Mutations in an antibody Fv directed at a DUF1653 domain-containing protein

Target sequence: MDDARIKAQKDAQGWASVMAGNVYRHFKGGLYVVQGVAVHSETAELLVIYTSKDDPRKMWARPLEMFVSSVDKKKYPRAKQKKRFEKVKAVRNE

Starting Fv: VH: QVQLLESGGGLVQPGGSLRLSCAASGFTGNILLMSWVRQAPGKGLEWVSGIMEVSDDEYYADSVKGRFTISRDNSKNTLYLQMNSLRAEDTAVYYCARLRYHFKKHEYSEYWGQGTLVTVSS VL: QSVLTQPPSASGTPGQRVTISCSGSSSDIEHYDISWYQQLPGTAPKLLIYKDDERPSGVPDRFSGSKSGTSASLAISGLQSEDEADYYCSAWEFSNPYGVFGGGTKLTVL

In silico complex, binder last:
């Protein structure tokens, strides 16, 4: 358990170094700012911590694996995005 | 079965251009980093370029900045390297590599293609 | 620019333990994750060690990595004839994922 959580902390720092501060578009249209990547204290799972761009008080957590996953095209056949979240290029939350 | 296959190598004159491709098949997980690494005949490994999947950030070795452009086509699961203004010192076998992150185990695995030869000679 | 220095060659006999060093600045060795690659003759490189001392699935535990100060090391215990290959160290991090490779070490099994 401790070894898995120690590994996860270093990985979380790495993922955050390339994701935090960036704006991502959810495939349903919403915009979100990644605040960081946390380690679930019980499971060692990596969680993306993000906020709604239009209301930073709305804070969300999602498993990193799910955050970076592809859209289920059987459930959402008309979705234009391939990924559930895509980085909005050249835009950083200030 | 995970496979990477490079193509597009060949003989080209100095100042010329080539476009390398790396087609991937069998991948089921998320890729952290996609890279081009080259090896001149009888020499060591040299990292050339990479793209960070989650951010689309592109990275280049100083020796190729301004001449090479990395890109990808998500619909074809293919990585590209556009090489312009080629020089004799660019002669090498070019490998593509993909670094995969295993979310549950917090482990890495990395896959390499067989390489494609680029020869820059008059 | 970081430079990783490896001895150009190393040798051992079957069953021995051999170490291959990878030297750099203290800040480079401490800051970056050190990886090790094996390249068998005529083949693409294979990741052997990542994050200084972690083995990918399928890599035998007789391969181990470590680092301290200005140096990283790959150790091969129980040396086998099929371990004859070129070995490269590399420095890596997420926010600067350029792999700076060492010059390589040719390992000969005598």
């Amino acid at each position: 358990m401790d070894d898995a959580r120690i590994k996860a902390q270093k990985d979380a720092q790495g993922w955050a170094s390339v994701m935090a501060g960036n704006v991502y578009r959810h495939f349903k249209g919403g915009l979100y700012v990644v605040q960081g990547v946390a380690v679930h204290s019980e499971t060692a799972e990596l969680l993306v911590i993000y906020t709604s761009k239009d209301d930073p008080r709305k804070m969300w957590a999602r498993p990193l694996e799910m955050f970076v996953s592809s859209v289920d095209k059987k459930k959402y056949p008309r979705a234009k995005q391939k990924k559930r979240f895509e980085k909005v290029k050249a835009v950083r939350n200030e | 079965q995970v496979q990477l296959l490079e193509s597009g190598g060949g003989l080209v004159q100095p100042g010329g251009s080539l476009r390398l491709s790396c087609a991937a098949s069998g991948f089921t997980g998320n890729i952290l980093l996609m890279s081009w690494v080259r090896q001149a005949p009888g020499k060591g490994l040299e990292w050339v370029s990479g793209i960070m999947e989650v951010s689309d950030d592109e990275y280049y070795a100083d020796s190729v900045k301004g001449r090479f452009t990395i890109s990808r086509d998500n619909s074809k699961n293919t990585l590209y390297l556009q090489m312009n203004s080629l020089r004799a010192e660019d002669t090498a076998v070019y490998y593509c590599a993909r670094l995969r992150y295993h979310f549950k185990k917090h482990e890495y695995s990395e896959y390499w293609g067989q390489g494609t030869l680029v020869t820059v000679s008059s | 620019q970081s430079v990783l220095t490896q001895p150009p060659s190393a040798s051992g006999t079957p069953g021995q333990r051999v170490t291959i060093s990878c030297s750099g600045s203290s800040s480079d060795i401490e800051h970056y994750d050190i990886s090790w690659y094996q390249q068998l003759p005529g083949t693409a490189p294979k990741l052997l060690i990542y994050k200084d001392d972690e083995r990918p699935s399928g890599v035998p535990d007789r391969f181990s990595g470590s680092k301290s100060g200005t140096s990283a090391s790959l150790a091969i215990s129980g040396l086998q004839s099929e371990d004859e290959a070129d070995y490269y160290c590399s420095a890596w991090e997420f926010s600067n994922p350029y792999g700076v490779f060492g010059g390589g070490t040719k390992l000969t099994v005598l």

The site comprises a helical stretch from Ala4 to Met19, further helical residues Leu64, Glu65 and Val68, strand residues Tyr24, Ala44, Leu46 and Lys87, and loop residues Lys82 and Lys83. Target residues carry no prefix, while H: and L: mark the antibody's heavy and light chains, each numbered sequentially. All structures and changes in binding described here are computational predictions rather than observations. Each mutant is made from, and compared with, the best design so far, called the incumbent.

(1) Arginine in place of L:Phe94, in CDR-L3, is predicted to diminish binding. The phenyl ring lies against Gly14, Trp15 and Val18, whereas arginine only grazes Gln13 and Ser17. H:Val54 gains contact with Val18, but a charged group seems a poor cover for this nonpolar helix face.

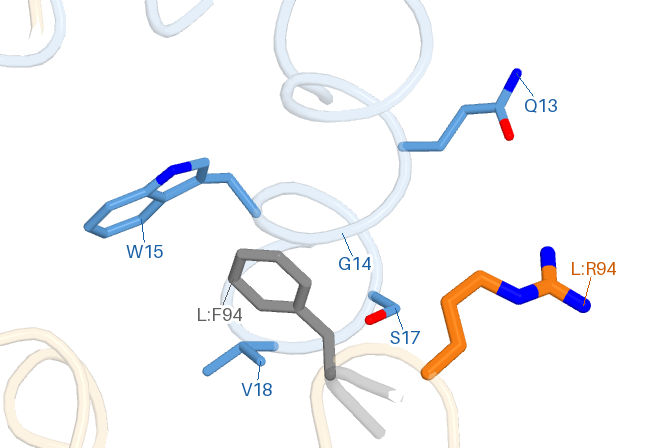
Arginine in place of L:Phe94 near Gly14, Trp15 and Val18, with the old side chain gray, the new one orange and target residues blue. Each close-up shows one of several predicted models, with close polar atoms joined by dashes; some don't hold up in repeat predictions, and the text doesn't count them.

(2) Glycine in place of L:His31, in CDR-L1, leaves the ranking essentially unchanged. Neither residue makes lasting contact with the target, and the starting design remains the incumbent.

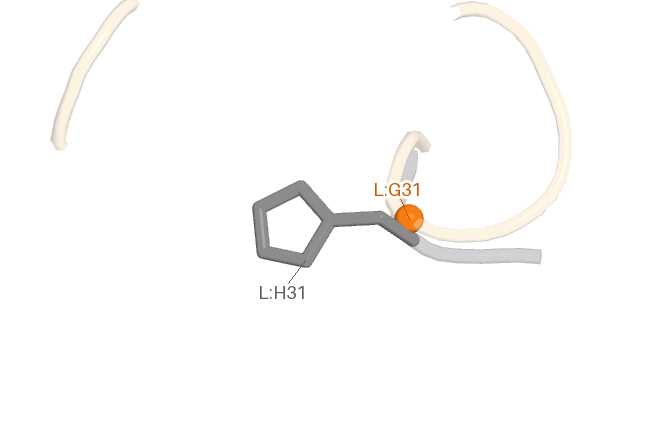
Glycine in place of L:His31, with no target residue close enough to draw.

(3) Histidine in place of H:Tyr101, with aspartate in place of H:Lys105, both in CDR-H3, ranks lower. Tyrosine hydrogen-bonds to Asp11 and packs against Asp11, Trp15 and Leu46. The shorter histidine loses Leu46 and bonds to Trp15 instead, while H:Tyr108 takes up Asp11. Aspartate gives up lysine's marginal contact with Lys7, so the cost may be shared.

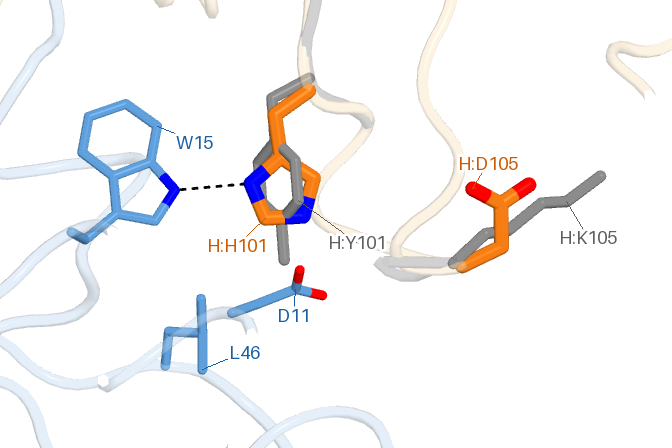
Histidine in place of H:Tyr101 and aspartate in place of H:Lys105, with Asp11, Trp15 and Leu46.

(4) Arginine in place of H:Asn30, with glutamate in place of H:Phe103, is predicted to destabilize the complex severely. No reliable pose emerges. In the incumbent, the CDR-H1 asparagine merely brushes Glu65, while the CDR-H3 phenylalanine nestles among Trp15, Leu64, Glu65 and Val68. A carboxylate in that largely hydrophobic patch, beside another acid, is a plausible but unisolated cause.

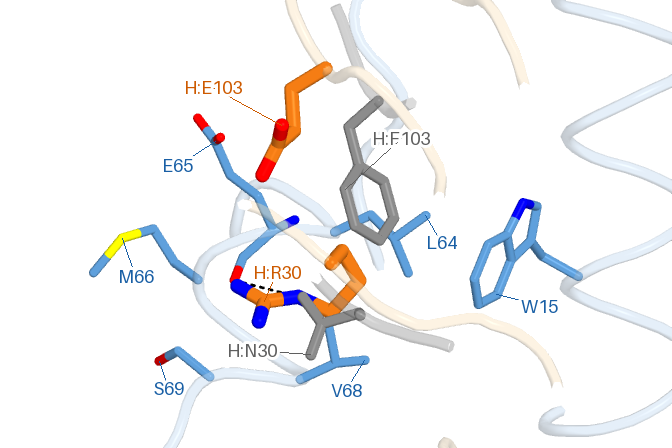
Arginine in place of H:Asn30 and glutamate in place of H:Phe103, with Trp15, Leu64, Glu65 and Val68.

(5) Asparagine in place of H:Tyr101, with leucine in place of L:Asp33, is computed to be highly unfavorable. The mutant cannot be placed with confidence. It removes both the ring spanning Asp11, Trp15 and Leu46 and the CDR-L1 carboxylate paired with Lys10, and either loss could matter.

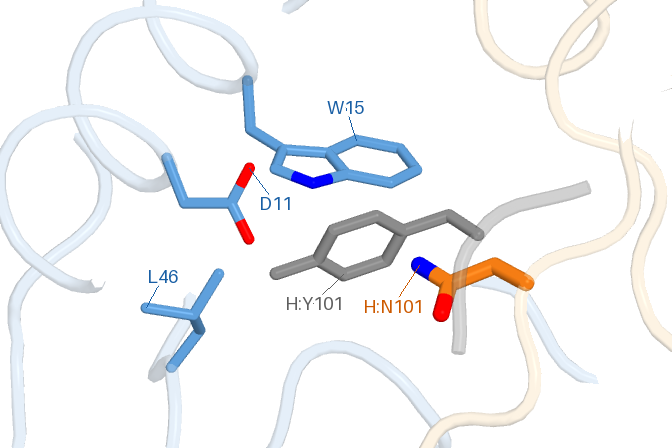
Asparagine in place of H:Tyr101, with Asp11, Trp15 and Leu46.

(6) Lysine in place of L:Phe94 ranks far lower. Packing on Gly14, Trp15 and Val18 gives way to glancing contacts with Gln13, Gly14 and Ser17, although H:Val54 gains Val68. As with arginine, a flexible cation appears unable to stand in for the ring. The contacts do not explain why lysine fares worse.

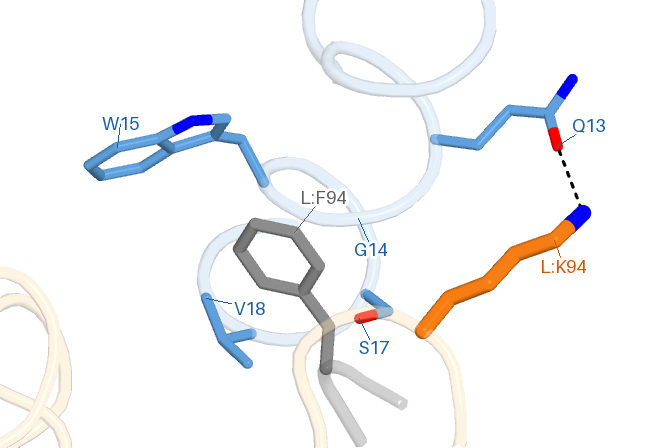
Lysine in place of L:Phe94, with Gln13, Gly14, Trp15, Ser17 and Val18.

(7) For valine in place of H:Tyr101, with lysine in place of H:Phe103, the predicted effect is negative. Valine retains only Trp15 and lysine only Glu65. H:Asp57 also loses its salt bridge to Lys87, and H:His106 its contacts with Ala8 and the Ala44 backbone, suggesting that the rings together help seat the wider interface.

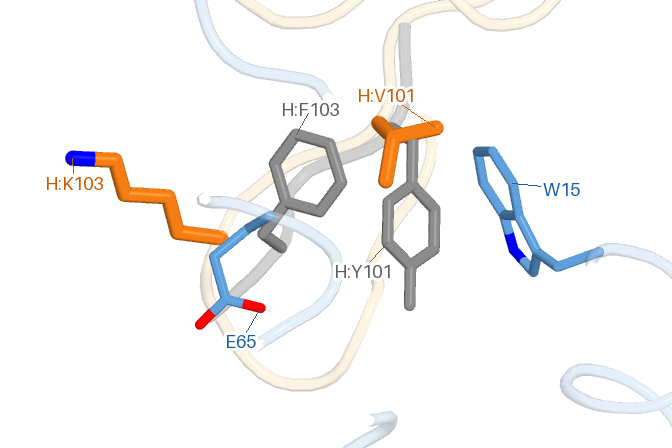
Valine in place of H:Tyr101 and lysine in place of H:Phe103, with Trp15 and Glu65, the old binder overlaid on the new pose.

(8) Tyrosine in place of H:Glu107, with glutamate in place of L:Asp33, is predicted to diminish binding sharply. The original CDR-H3 glutamate only skims Lys7, and the aspartate pairs with Lys10. A longer acid might disturb that pairing, or the new ring might crowd the helix, but without a credible pose the cause is unresolved.

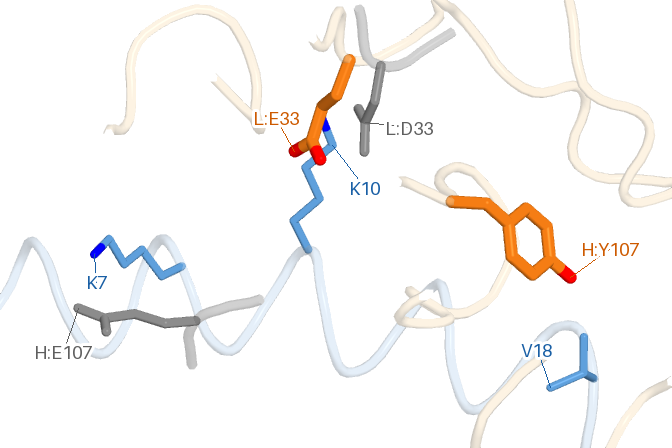
Tyrosine in place of H:Glu107 and glutamate in place of L:Asp33, overlaid on the earlier pose, with Lys7, Lys10 and Val18.

(9) Aspartate in place of H:Leu32, with tryptophan in place of L:Phe94, is computed to be unfavorable. The acid abandons the CDR-H1 leucine's contact with Trp15, and the larger ring keeps Gly14 and Trp15 but misses Val18. H:Ile31 engages Trp15, Leu64 and Val68 while H:Phe103 loses Trp15, a rearrangement that apparently fails to compensate.

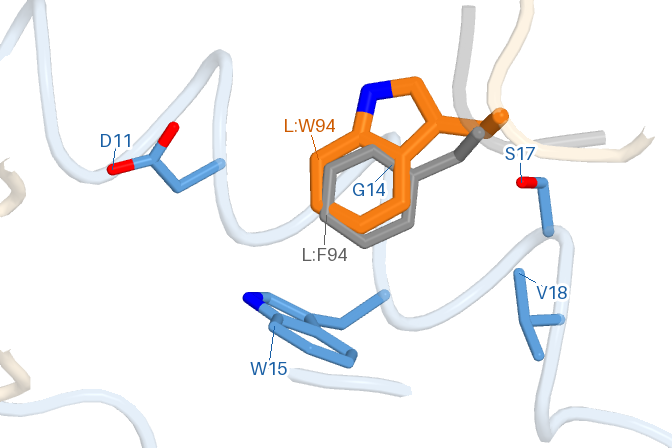
Tryptophan in place of L:Phe94, with Gly14, Trp15 and Val18.

(10) Aspartate in place of H:Glu53, in CDR-H2, is predicted to stabilize the complex, and this mutant becomes the incumbent. The salt bridge to Lys83 persists, H:Val54 gains Val68, and H:Ser55 loses a backbone hydrogen bond with Lys87. The shorter acid may let the loop settle against the hydrophobic patch without sacrificing the charge pair.

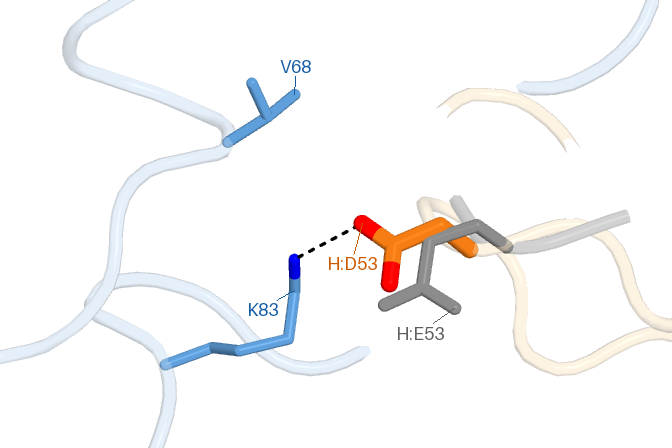
Aspartate in place of H:Glu53, with Val68 and Lys83.

(11) Arginine in place of H:Ser55, in CDR-H2, ranks lower. Serine sits at the fringe of Val18, Tyr24 and Lys87, whereas arginine packs on Val18 and forms a backbone hydrogen bond with Lys87. H:Val54 gains Val18 and H:Asn30 bonds to Lys83, but L:Glu54 loses its salt bridge to Lys7. That loss, or positive charge beside Lys87, may outweigh the gains.

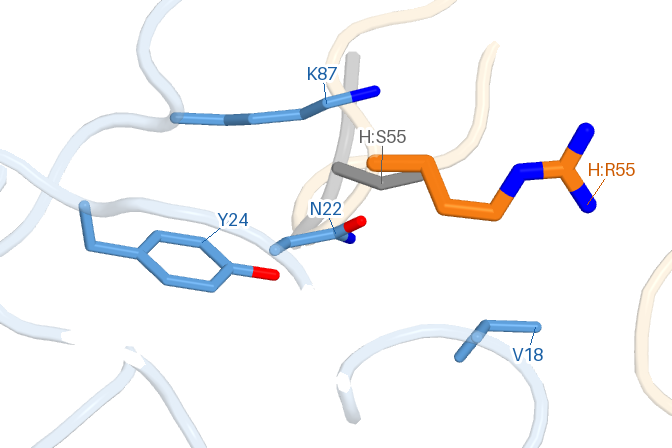
Arginine in place of H:Ser55, with Val18, Asn22, Tyr24 and Lys87.

(12) Glutamate in place of H:Val54, with tryptophan in place of L:Glu54, is predicted to destabilize the complex. Valine packs on Trp15, Met19 and Val68 and has a backbone hydrogen bond with Tyr24. Glutamate contacts Trp15 and bonds to Tyr24 but loses the other partners, probably fitting this nonpolar niche poorly. In CDR-L2, tryptophan trades the Lys7 salt bridge for packing on Ile6 and Lys7, while H:Glu107 takes over the bridge and H:His106 also meets Lys7.

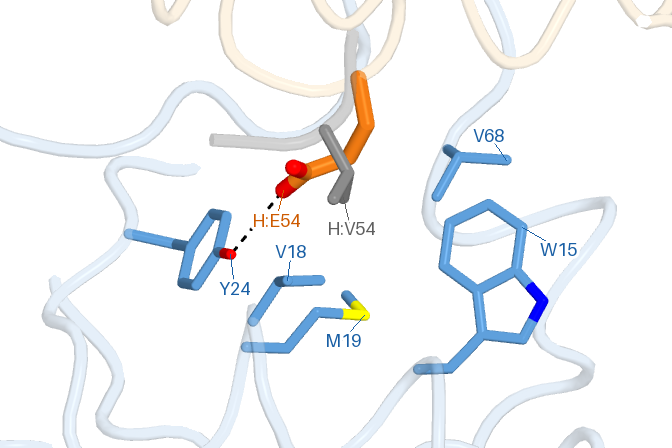
Glutamate in place of H:Val54, with Trp15, Val18, Met19, Tyr24 and Val68.

(13) Leucine in place of H:Met52, with threonine in place of H:Ser55, is predicted to boost binding, and both CDR-H2 mutations join the incumbent. Leucine preserves methionine's contact with Val18 using a less flexible side chain. Threonine packs against Val18 and Lys87, which serine hardly reaches, adding a methyl group without arginine's charge. Either change could supply the benefit.

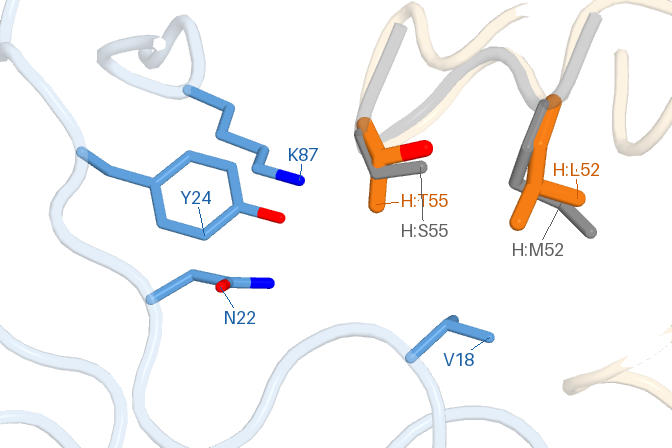
Leucine in place of H:Met52 and threonine in place of H:Ser55, with Val18, Asn22, Tyr24 and Lys87.

(14) With alanine in place of H:Glu110 and leucine in place of L:Phe94, the predicted effect is negative. The CDR-H3 position has no persistent target contact in either form, and leucine still meets Gly14, Trp15 and Val18, so the contacts offer no explanation. A flat ring may cover the glycine better, or the glutamate may support its own loop.

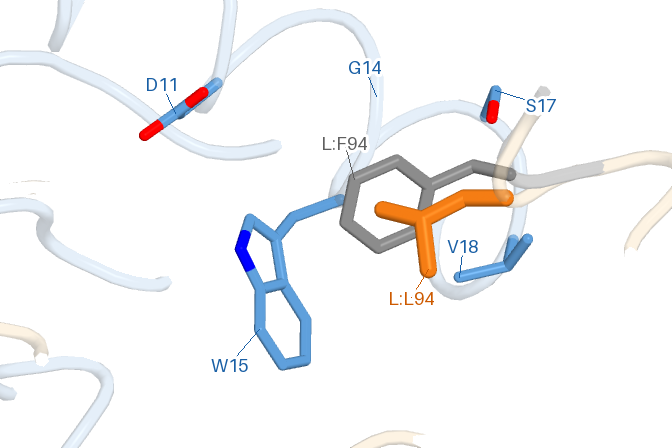
Leucine in place of L:Phe94, with Gly14, Trp15 and Val18.

(15) Tyrosine in place of H:Asn30, with phenylalanine in place of H:His106, is computed to be favorable, and the pair is carried forward. Tyrosine exchanges a faint contact with Glu65 for packing on Trp15 and Val68. In CDR-H3, phenylalanine forfeits histidine's hydrogen bond to the Ala44 backbone, but keeps Ala8 and Leu46 and adds packing on Ala4, Lys7, Asp11 and Ala44. Although H:Tyr101 loses Leu46, broader nonpolar burial plausibly accounts for the joint gain.

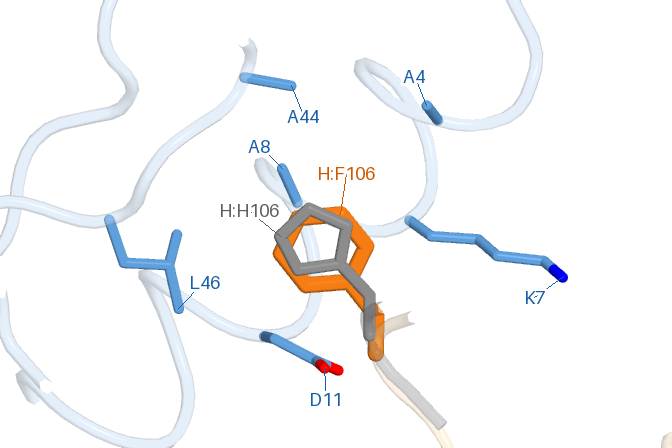
Phenylalanine in place of H:His106, with Ala4, Lys7, Ala8, Asp11, Ala44 and Leu46.

(16) Proline in place of H:Val54, with tyrosine in place of H:Thr55, ranks far lower. Proline, which lacks an amide hydrogen and constrains the loop, keeps Trp15 but loses Met19, Val68 and the backbone bond with Tyr24. Tyrosine retains Val18 and Lys87 and adds a backbone hydrogen bond with Lys89, while H:Phe106 loses Ala4. Proline is the likelier cause, though it is not tested alone.

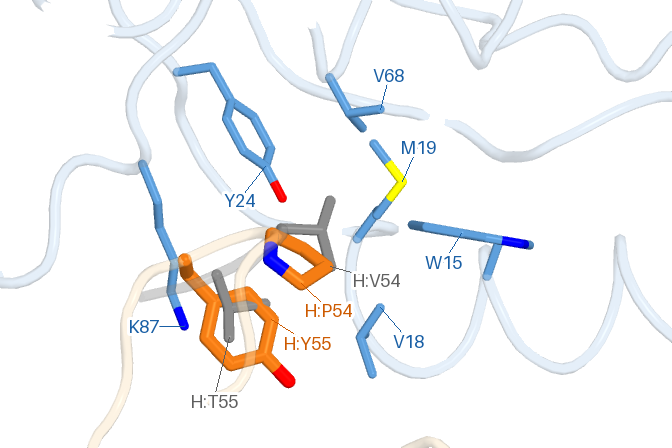
Proline in place of H:Val54 and tyrosine in place of H:Thr55, with Trp15, Val18, Met19, Tyr24, Val68 and Lys87.

The best design overall is mutant 15, which combines H:Tyr30, H:Leu52, H:Asp53, H:Thr55 and H:Phe106. It ranks far higher than the starting Fv, and its interface is predicted with confidence.

Final Fv: VH: QVQLLESGGGLVQPGGSLRLSCAASGFTGYILLMSWVRQAPGKGLEWVSGILDVTDDEYYADSVKGRFTISRDNSKNTLYLQMNSLRAEDTAVYYCARLRYHFKKFEYSEYWGQGTLVTVSS VL: QSVLTQPPSASGTPGQRVTISCSGSSSDIEHYDISWYQQLPGTAPKLLIYKDDERPSGVPDRFSGSKSGTSASLAISGLQSEDEADYYCSAWEFSNPYGVFGGGTKLTVL

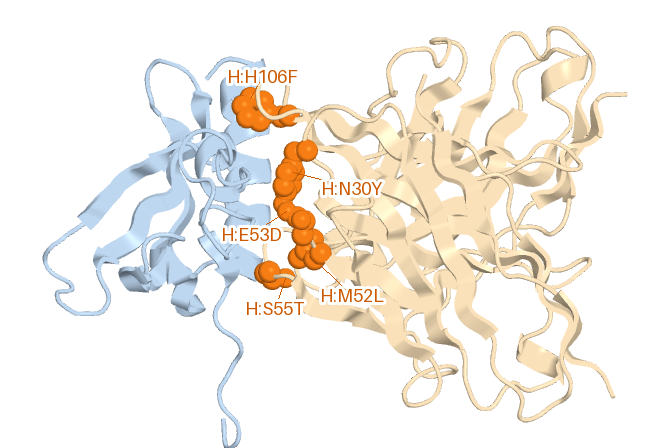
The final complex, with the target pale blue, the binder pale orange and side chains that differ from the start as orange spheres.

The predictions favor a binder that surrounds Trp15 with hydrophobic side chains: aromatic rings at H:30, H:101, H:103 and L:94, leucine at H:32, and valine at H:54, which also reaches Met19, Tyr24 and Val68. Leucine at H:52 and threonine at H:55 suit the surface around Val18, and phenylalanine at H:106 covers the alanine-rich patch beside Leu46. Around this core, the favored design pairs H:Asp53 with Lys83, H:Asp57 with Lys87, L:Asp33 with Lys10, L:Glu54 with Lys7 and L:Lys51 with Asp11.

The clearest changes to avoid are positive charges at L:94 and arginine at H:55, each tested alone. Paired mutations also argue, less directly, against charges at H:32, H:54 or H:103, smaller residues at H:101, proline at H:54, and replacing L:Asp33 or exchanging L:Phe94 for another hydrophobic residue.